Q: The target is a cupin domain-containing protein from an unclassified Sulfurimonas, possibly just one domain of it.

Target sequence: MKIYTFLEAPHFGERVVVEKMLETPFSKEIRICMAKGNIMRGHTAPGPITIMVLEGCVTLTSNGDAADLECGEMVCFDAHVPHSLEARTKSIIRLTLSKGDALKRVIDLVKTDGVLGKSVV

Starting minibinder: SPEAMRNALRLMERKLDAMADRMLDMALEILEAEDPGEAERILEDYEREFEEVAEQYLRLRRELENQ

Here is the predicted structure of the unmutated complex.
Amino acid sequence: MKIYTFLEAPHFGERVVVEKMLETPFSKEIRICMAKGNIMRGHTAPGPITIMVLEGCVTLTSNGDAADLECGEMVCFDAHVPHSLEARTKSIIRLTLSKGDALKRVIDLVKTDGVLGKSVV
Amino acid sequence: SPEAMRNALRLMERKLDAMADRMLDMALEILEAEDPGEAERILEDYEREFEEVAEQYLRLRRELENQ
């Protein structure tokens, strides 16, 4: 059993500080440290993600909607959904990047021209 | 041989998994970038490359199934 501590020894600067804390069989677990006023603009991910506030408060913006997320609050985005964060206070964020089965991504990308054809309406 | 084709498919599956993993790391690199626009274009190009490899994998898989 190995314990990972997201709240110890955070690093802050003029830009967000991103650190991969661990990799599991199903996710990459990332700590994002945001000094007050730090901004992450217009980011997307190639797979589904969650963003959880471990300490502090951020304003989350996506597709014209905005919400403040505080300690203990979480949001989930599908792949390629744009989002932006602005730190209202000094904040520590857990970003989880979902690992997908690469084969499942292959199946999702390819339309079958055979039996199913062009039947998607 | 069918065994040789199954081994080739296994290697391609590992390649696709490695490419998918690389795309996640590229997304992380974009988070710290001062100018993410160029990095985002590179990721988009890499995603297209992934799709091309994925299509090759599916063609080979169908070929094995016809054995």
């Amino acid at each position: 059993m190995k314990i990972y501590t997201f709240l110890e020894a955070p690093h802050f600067g003029e830009r967000v500080v991103v650190e991969k804390m661990l990799e599991t069989p199903f996710s990459k677990e990332i700590r994002i440290c945001m000094a007050k006023g730090n901004i992450m603009r217009g980011h997307t991910a190639p797979g589904p993600i969650t963003i959880m506030v471990l300490e502090g408060c951020v304003t989350l913006t996506s597709n014209g909607d905005a919400a403040d997320l505080e300690c203990g609050e979480m949001v989930c985005f599908d792949a390629h959904v744009p989002h932006s964060l602005e730190a209202r206070t000094k904040s520590i964020i857990r970003l989880t990047l979902s690992k997908g089965d690469a084969l499942k991504r292959v199946i999702d990308l390819v339309k079958t021209d055979g039996v199913l054809g062009k039947s998607v309406v | 041989s069918p065994e040789a084709m199954r081994n080739a498919l296994r290697l391609m599956e590992r390649k696709l998994d490695a490419m998918a993993d690389r795309m996640l790391d590229m997304a992380l690199e974009i988070l710290e970038a001062e100018d993410p626009g160029e990095a985002e274009r590179i990721l988009e190009d890499y995603e297209r490359e992934f799709e091309e490899v994925a299509e090759q994998y599916l063609r080979l898989r169908r070929e094995l199934e016809n054995q």

A: All structures and outcomes here are computed, and none has been checked by experiment.

Q: Is binding diminished in the binder variant p.Ala27Phe+p.Ala54Gly?

A: No, it is predicted to be enhanced, and this variant becomes the template, the best design so far. In the binder's first helix, Ala27 only grazes the target, whereas the phenylalanine ring lies against the target's His43 to Pro46 loop and Leu97. In the second helix, Gly54 gives up most of alanine's contact with target Val106, while binder Leu58 reaches target Ile107. The ring plausibly fills empty space, but neither mutation can be credited alone.

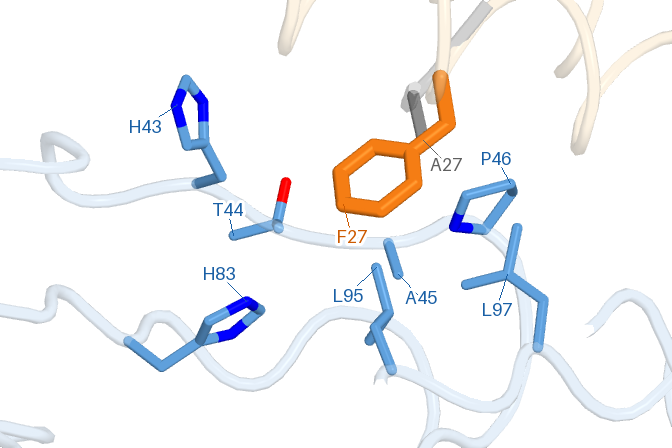
The p.Ala27Phe site beside target His43 to Pro46 and Leu97, with the old side chain gray, the new one orange and target residues blue. These views use one predicted model apiece and draw its polar contacts as dashes; the discussion ignores those that don't recur across predictions.

Q: What is the verdict on p.Leu16Ile+p.Phe50Trp?

A: Beneficial in the prediction, so both join the template. Ile16, in the first helix, settles against target Ala102, Leu103 and Val106, which leucine merely brushes. Trp50, in the second, keeps phenylalanine's contacts with Ala102 and Val106 and adds target Arg105. Together they probably cover this largely nonpolar target helix more snugly.

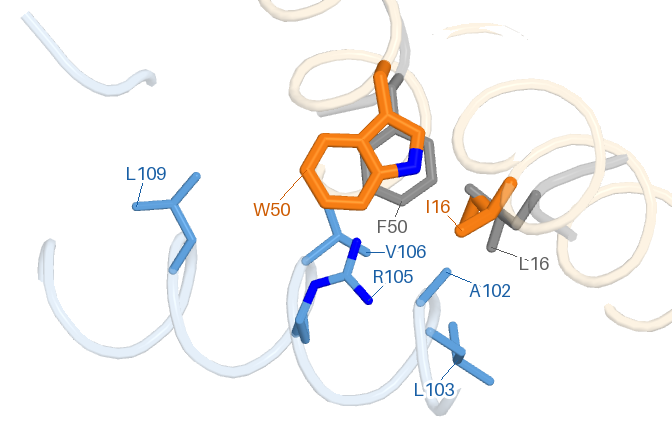
The p.Leu16Ile+p.Phe50Trp sites with target Ala102, Leu103, Arg105 and Val106.

Q: Does p.Phe27Ala+p.Glu55Arg enhance binding?

A: No, predicted binding is about the same, and the template stays. Ala27 retains only target Pro46 from the ring's contacts, while position 55, in the second helix, meets target Val110 with either side chain. Either the ring matters less than its contacts suggest, or Arg55 offsets its loss.

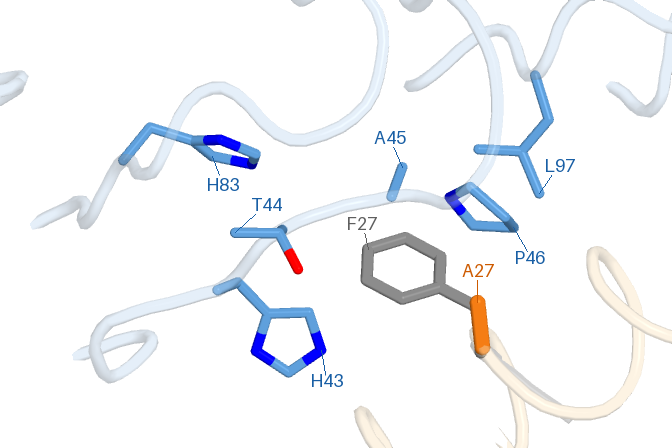
The p.Phe27Ala site with target His43 to Pro46 and Leu97.

Q: Could p.Met23Leu+p.Leu24Val boost affinity?

A: No, it is expected to reduce it sharply, and the pair is dropped. Both sit in the first helix. Leu23 touches target Pro46 as methionine does, but Val24 keeps only target Lys28 and Leu97, losing Pro46 and Lys99. Valine may be too short to span this patch, and it is less suited to a helix than leucine.

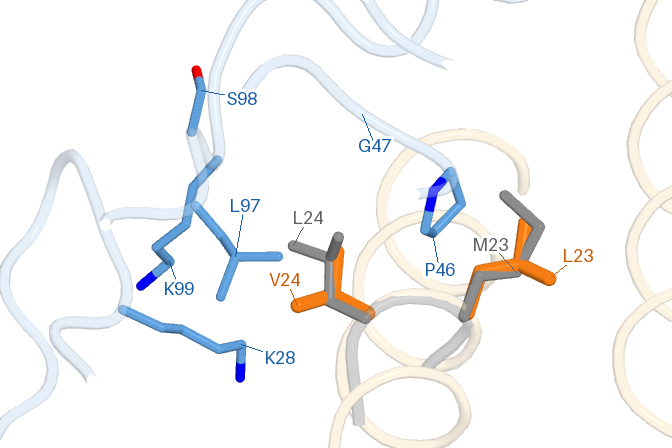
The p.Met23Leu+p.Leu24Val sites with target Lys28, Pro46, Leu97 and Lys99.

Q: Is binding diminished in p.Leu28Ile+p.Glu32Gln+p.Glu55Arg?

A: No, the modelled binding improves, and all three enter the template. Ile28, in the first helix, keeps leucine's contacts with target Ile30 and Leu97 and adds target Lys28. Glu32 has a backbone hydrogen bond to target Arg15; Gln32 bonds instead to the backbone of target Val18, which binder Leu31 now also touches. Arg55 still meets target Val110. A closer fit along the target's strands may explain the gain, though no mutation is isolated.

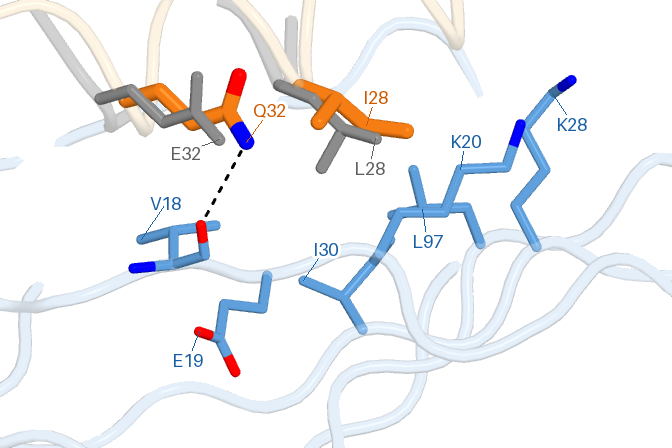
The p.Leu28Ile+p.Glu32Gln sites with target Val18, Lys28, Ile30 and Leu97.

Q: How does p.Glu34Leu+p.Glu47Asp fare?

A: It is strongly detrimental in the prediction and is not kept. In the binder's loop, Leu34 still lies against target Arg15 but lacks a complementary charge. In the second helix, Asp47 loses glutamate's hydrogen bond to target His80, presumably for lack of reach. Either loss could matter, and a new hydrogen bond from binder Glu40 to target His43 does not compensate.

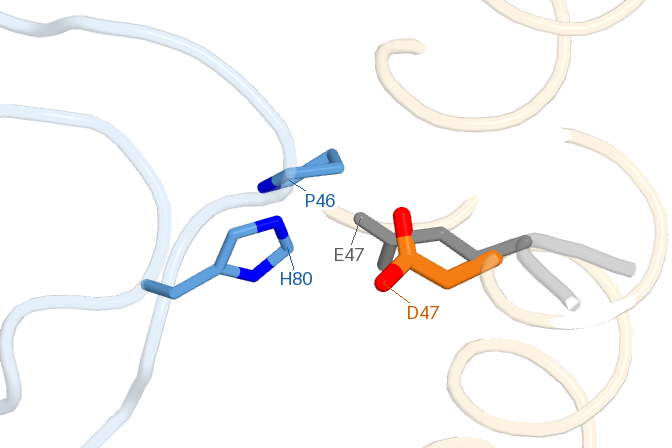
The p.Glu47Asp site with target Pro46 and His80.

Q: Does p.Leu24Gln+p.Pro36Gln enhance binding?

A: No, it lowers predicted binding, so the template stands. Gln24 forms a hydrogen bond to the backbone of target Ser98 but loses leucine's contacts with Pro46 and Lys99. Gln36, in the second helix, just skims target Arg41, where proline has no steady contact. The new bond probably cannot repay the lost nonpolar packing.

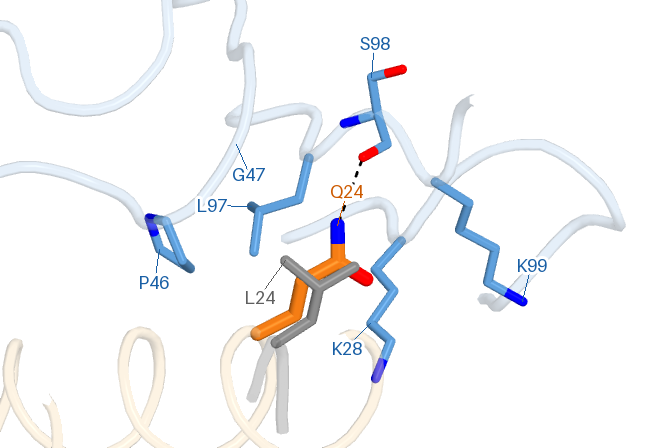
The p.Leu24Gln site with target Pro46, Leu97, Ser98 and Lys99.

Q: Could p.Asp21Glu+p.Trp50Phe strengthen binding?

A: No, it is expected to weaken it, and neither is retained. Glu21, in the first helix, keeps aspartate's salt bridge to target Lys28 and adds one to Lys99, still close to the like charge of target Glu23. Phe50 keeps target Val106 and adds Leu109. However, binder Leu24 loses target Pro46, binder Asp25 its salt bridge to target Lys20, and binder Tyr57 target Ile107. The local gains seem to cost fit elsewhere.

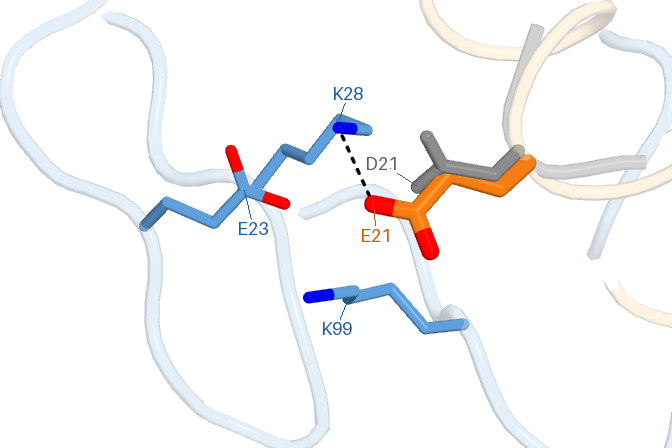
The p.Asp21Glu site with target Glu23, Lys28 and Lys99.

Q: Is binding diminished in p.Glu13Gln+p.Leu58Phe?

A: No, it is predicted to stay about level, leaving the template unchanged. Position 13, in the first helix, touches target Leu103 with or without its charge. Phe58 adds target Ile107 and Val110 to leucine's contact with Lys111, while binder Glu51 loses target Leu109. The larger side chain brings no evident net benefit in this pairing.

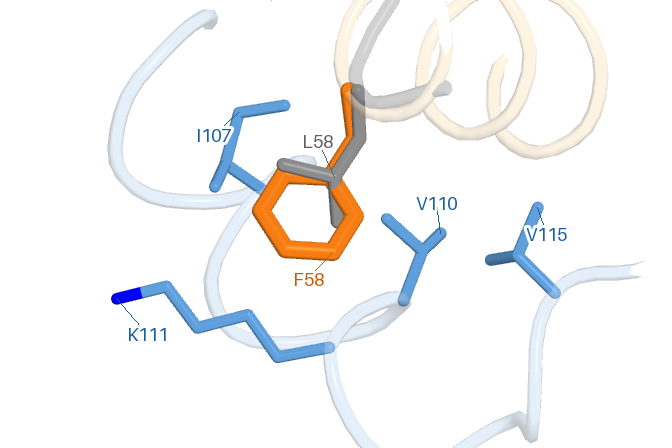
The p.Leu58Phe site with target Ile107, Val110 and Lys111.

Q: What is the verdict on p.Ala20Gln+p.Asp21Ser?

A: Detrimental by prediction, so it is set aside. Ala20, in the first helix, hardly reaches the target, whereas Gln20 lies against target Ala102 and forms hydrogen bonds to Arg105 and the Lys99 backbone. Ser21 trades the salt bridge with target Lys28 for a hydrogen bond, and binder Gln32 loses its bond to target Val18. Those losses may outweigh the additions, or glutamine may crowd the interface.

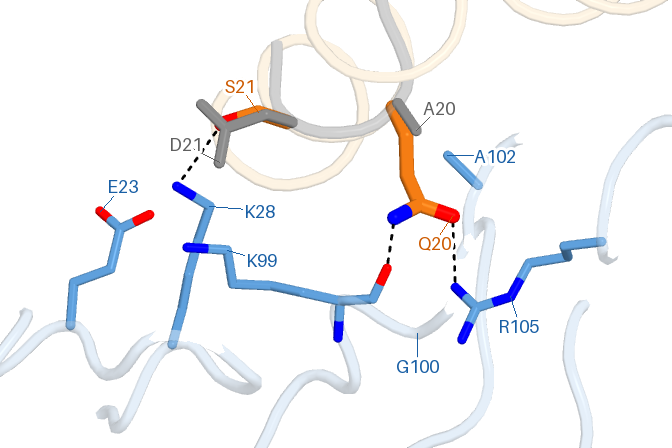
The p.Ala20Gln+p.Asp21Ser sites with target Lys28, Lys99, Ala102 and Arg105.

Q: Does p.Glu13Lys+p.Tyr57Ala enhance binding?

A: No, computed binding falls steeply, and the variant is discarded. Lys13 loses the contact with target Leu103, and Ala57, in the second helix, loses tyrosine's contacts with Leu103 and Ile107. The binder shifts, breaking further contacts at its Ile16, Leu24 and Asp25. The tyrosine ring may brace it against the target helix, although the charge reversal could also contribute.

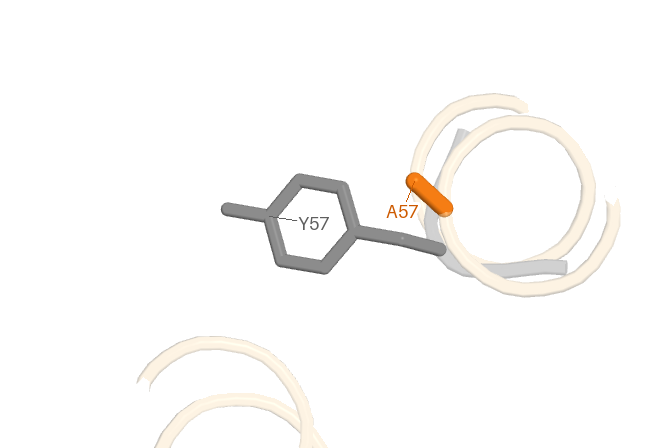
The p.Tyr57Ala site, with the old binder laid onto the new pose and no target residue near enough to draw.

Q: Could p.Glu34Asp+p.Glu40Gln+p.Glu51Asp boost affinity?

A: No, the expected affinity drops, and the template holds. Asp34 turns the contact with target Arg15 into a salt bridge, and Gln40 exchanges a faint touch on target His43 for a hydrogen bond to Thr44. But the shorter Asp51 largely withdraws from target Leu109, and binder Tyr57 and Leu58 lose target Ile107 and Lys111, respectively. Looser packing along the binder's second helix may outweigh the polar gains.

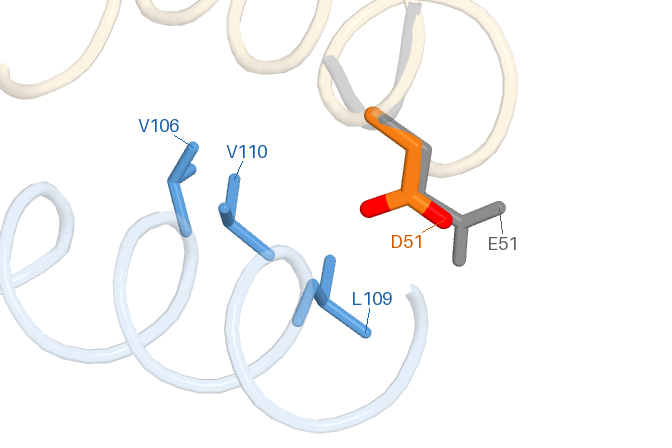
The p.Glu51Asp site with target Val106, Leu109 and Val110.

Q: Is binding diminished in p.Ala20Gly+p.Leu24Glu?

A: Yes, greatly in the prediction, so neither goes forward. Gly20 has no steady contact and may loosen the helix. Glu24 gains a salt bridge to target Lys28 but loses Pro46, and binder Phe27 and Ile28 both lose target Leu97. A charge probably disrupts this nonpolar cluster. Every replacement for Leu24 so far loses Pro46 and fares worse, though always alongside another mutation.

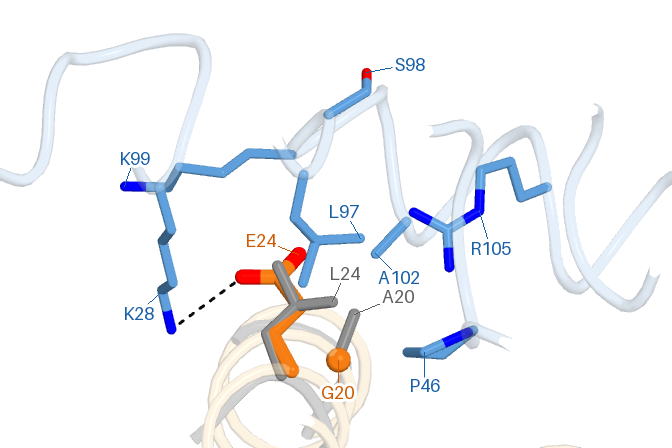
The p.Ala20Gly+p.Leu24Glu sites with target Lys28, Pro46, Leu97 and Ala102.

Q: How does p.Phe27Arg+p.Arg62Met fare?

A: It is predicted to be highly detrimental and is left out. Arg27 follows target His43 to Ala45 and forms a hydrogen bond to His83, but loses the ring's contacts with Pro46 and Leu97. Met62, in the second helix, gives up only a glancing contact with target Lys111. Since the Ala27 variant holds level, a partly buried charge is a likelier cause than the missing ring.

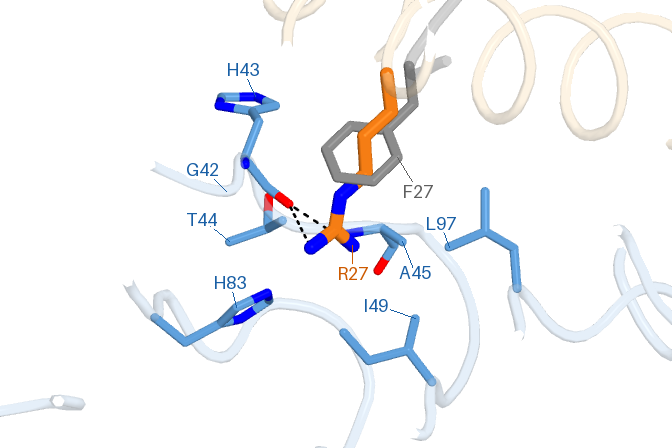
The p.Phe27Arg site with target His43, Thr44, Ala45, His83 and Leu97.

Q: Does p.Leu31Lys+p.Glu34Lys enhance binding?

A: No, predicted binding is far poorer, and the template is kept. The binder finds no reliable placement, so new contacts cannot be described. In the template, Leu31 of the first helix meets target Val18 and His43, and Glu34 meets target Arg15. Lysines would plausibly put charge into a packing site and repel that arginine.

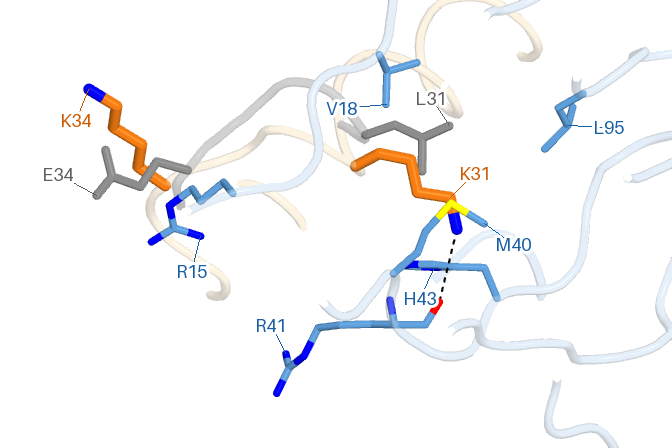
The p.Leu31Lys+p.Glu34Lys sites with target Arg15, Val18 and His43.

Q: Could p.Phe27Arg+p.Trp50Phe improve binding?

A: No, a large decline is expected, and both are rejected. Arg27 bonds to the backbone of target Thr44 and touches Ala45 and Pro46, but loses His43 and Leu97. Phe50 again adds target Leu109 to Val106, while binder Met23 loses target Pro46 and binder Leu24 loses target Leu97. Both Arg27 variants fare far worse, suggesting that this site resists the charge, though Phe50 may share the blame.

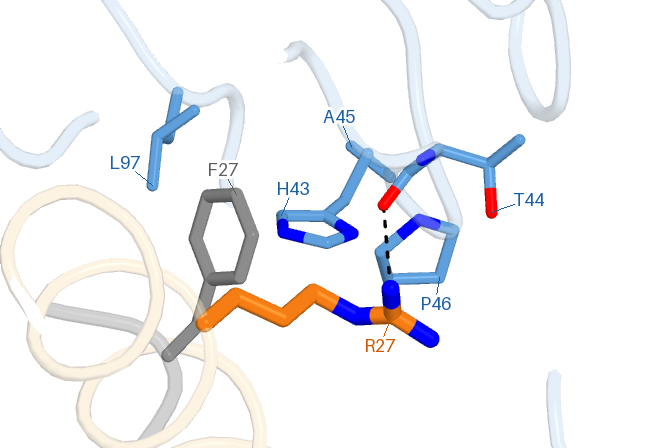
The p.Phe27Arg site with target His43 to Pro46 and Leu97.

Q: Which design is best overall?

A: The template carrying p.Leu16Ile+p.Ala27Phe+p.Leu28Ile+p.Glu32Gln+p.Phe50Trp+p.Ala54Gly+p.Glu55Arg. It is predicted to bind far better than the starting design, with a confidently modelled interface.

Final sequence: SPEAMRNALRLMERKIDAMADRMLDMFIEILQAEDPGEAERILEDYEREWEEVGRQYLRLRRELENQ

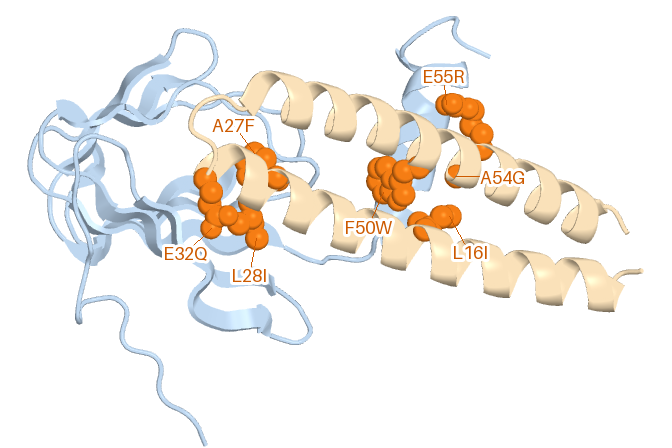
The whole final complex, with the target pale blue, the binder pale orange and side chains that differ from the start as orange spheres.

Q: What does this target want from a binder?

A: The predictions favor nonpolar packing on two surfaces, though paired mutations leave individual contributions uncertain. On the target's strands and loops around Val18, Ile30, Pro46 and Leu97, they favor binder Leu24, Ile28 and Leu31, with a nonpolar residue at 27, where phenylalanine makes the fullest contact. On the target helix from Ala102 to Lys111, they favor binder Ile16 and the large aromatics Trp50 and Tyr57, with leucine or phenylalanine at 58.

Around these, they favor binder Asp21 and Asp25 facing the target's lysines, Gln32 bonding to the target's Val18 backbone, Glu34 beside target Arg15, and glutamates at 47 and 51 long enough to reach target His80 and Leu109. They disfavor charges at binder positions 24, 27 and 31, shortening Leu24 or Tyr57, and gaining hydrogen bonds or salt bridges at the expense of existing packing.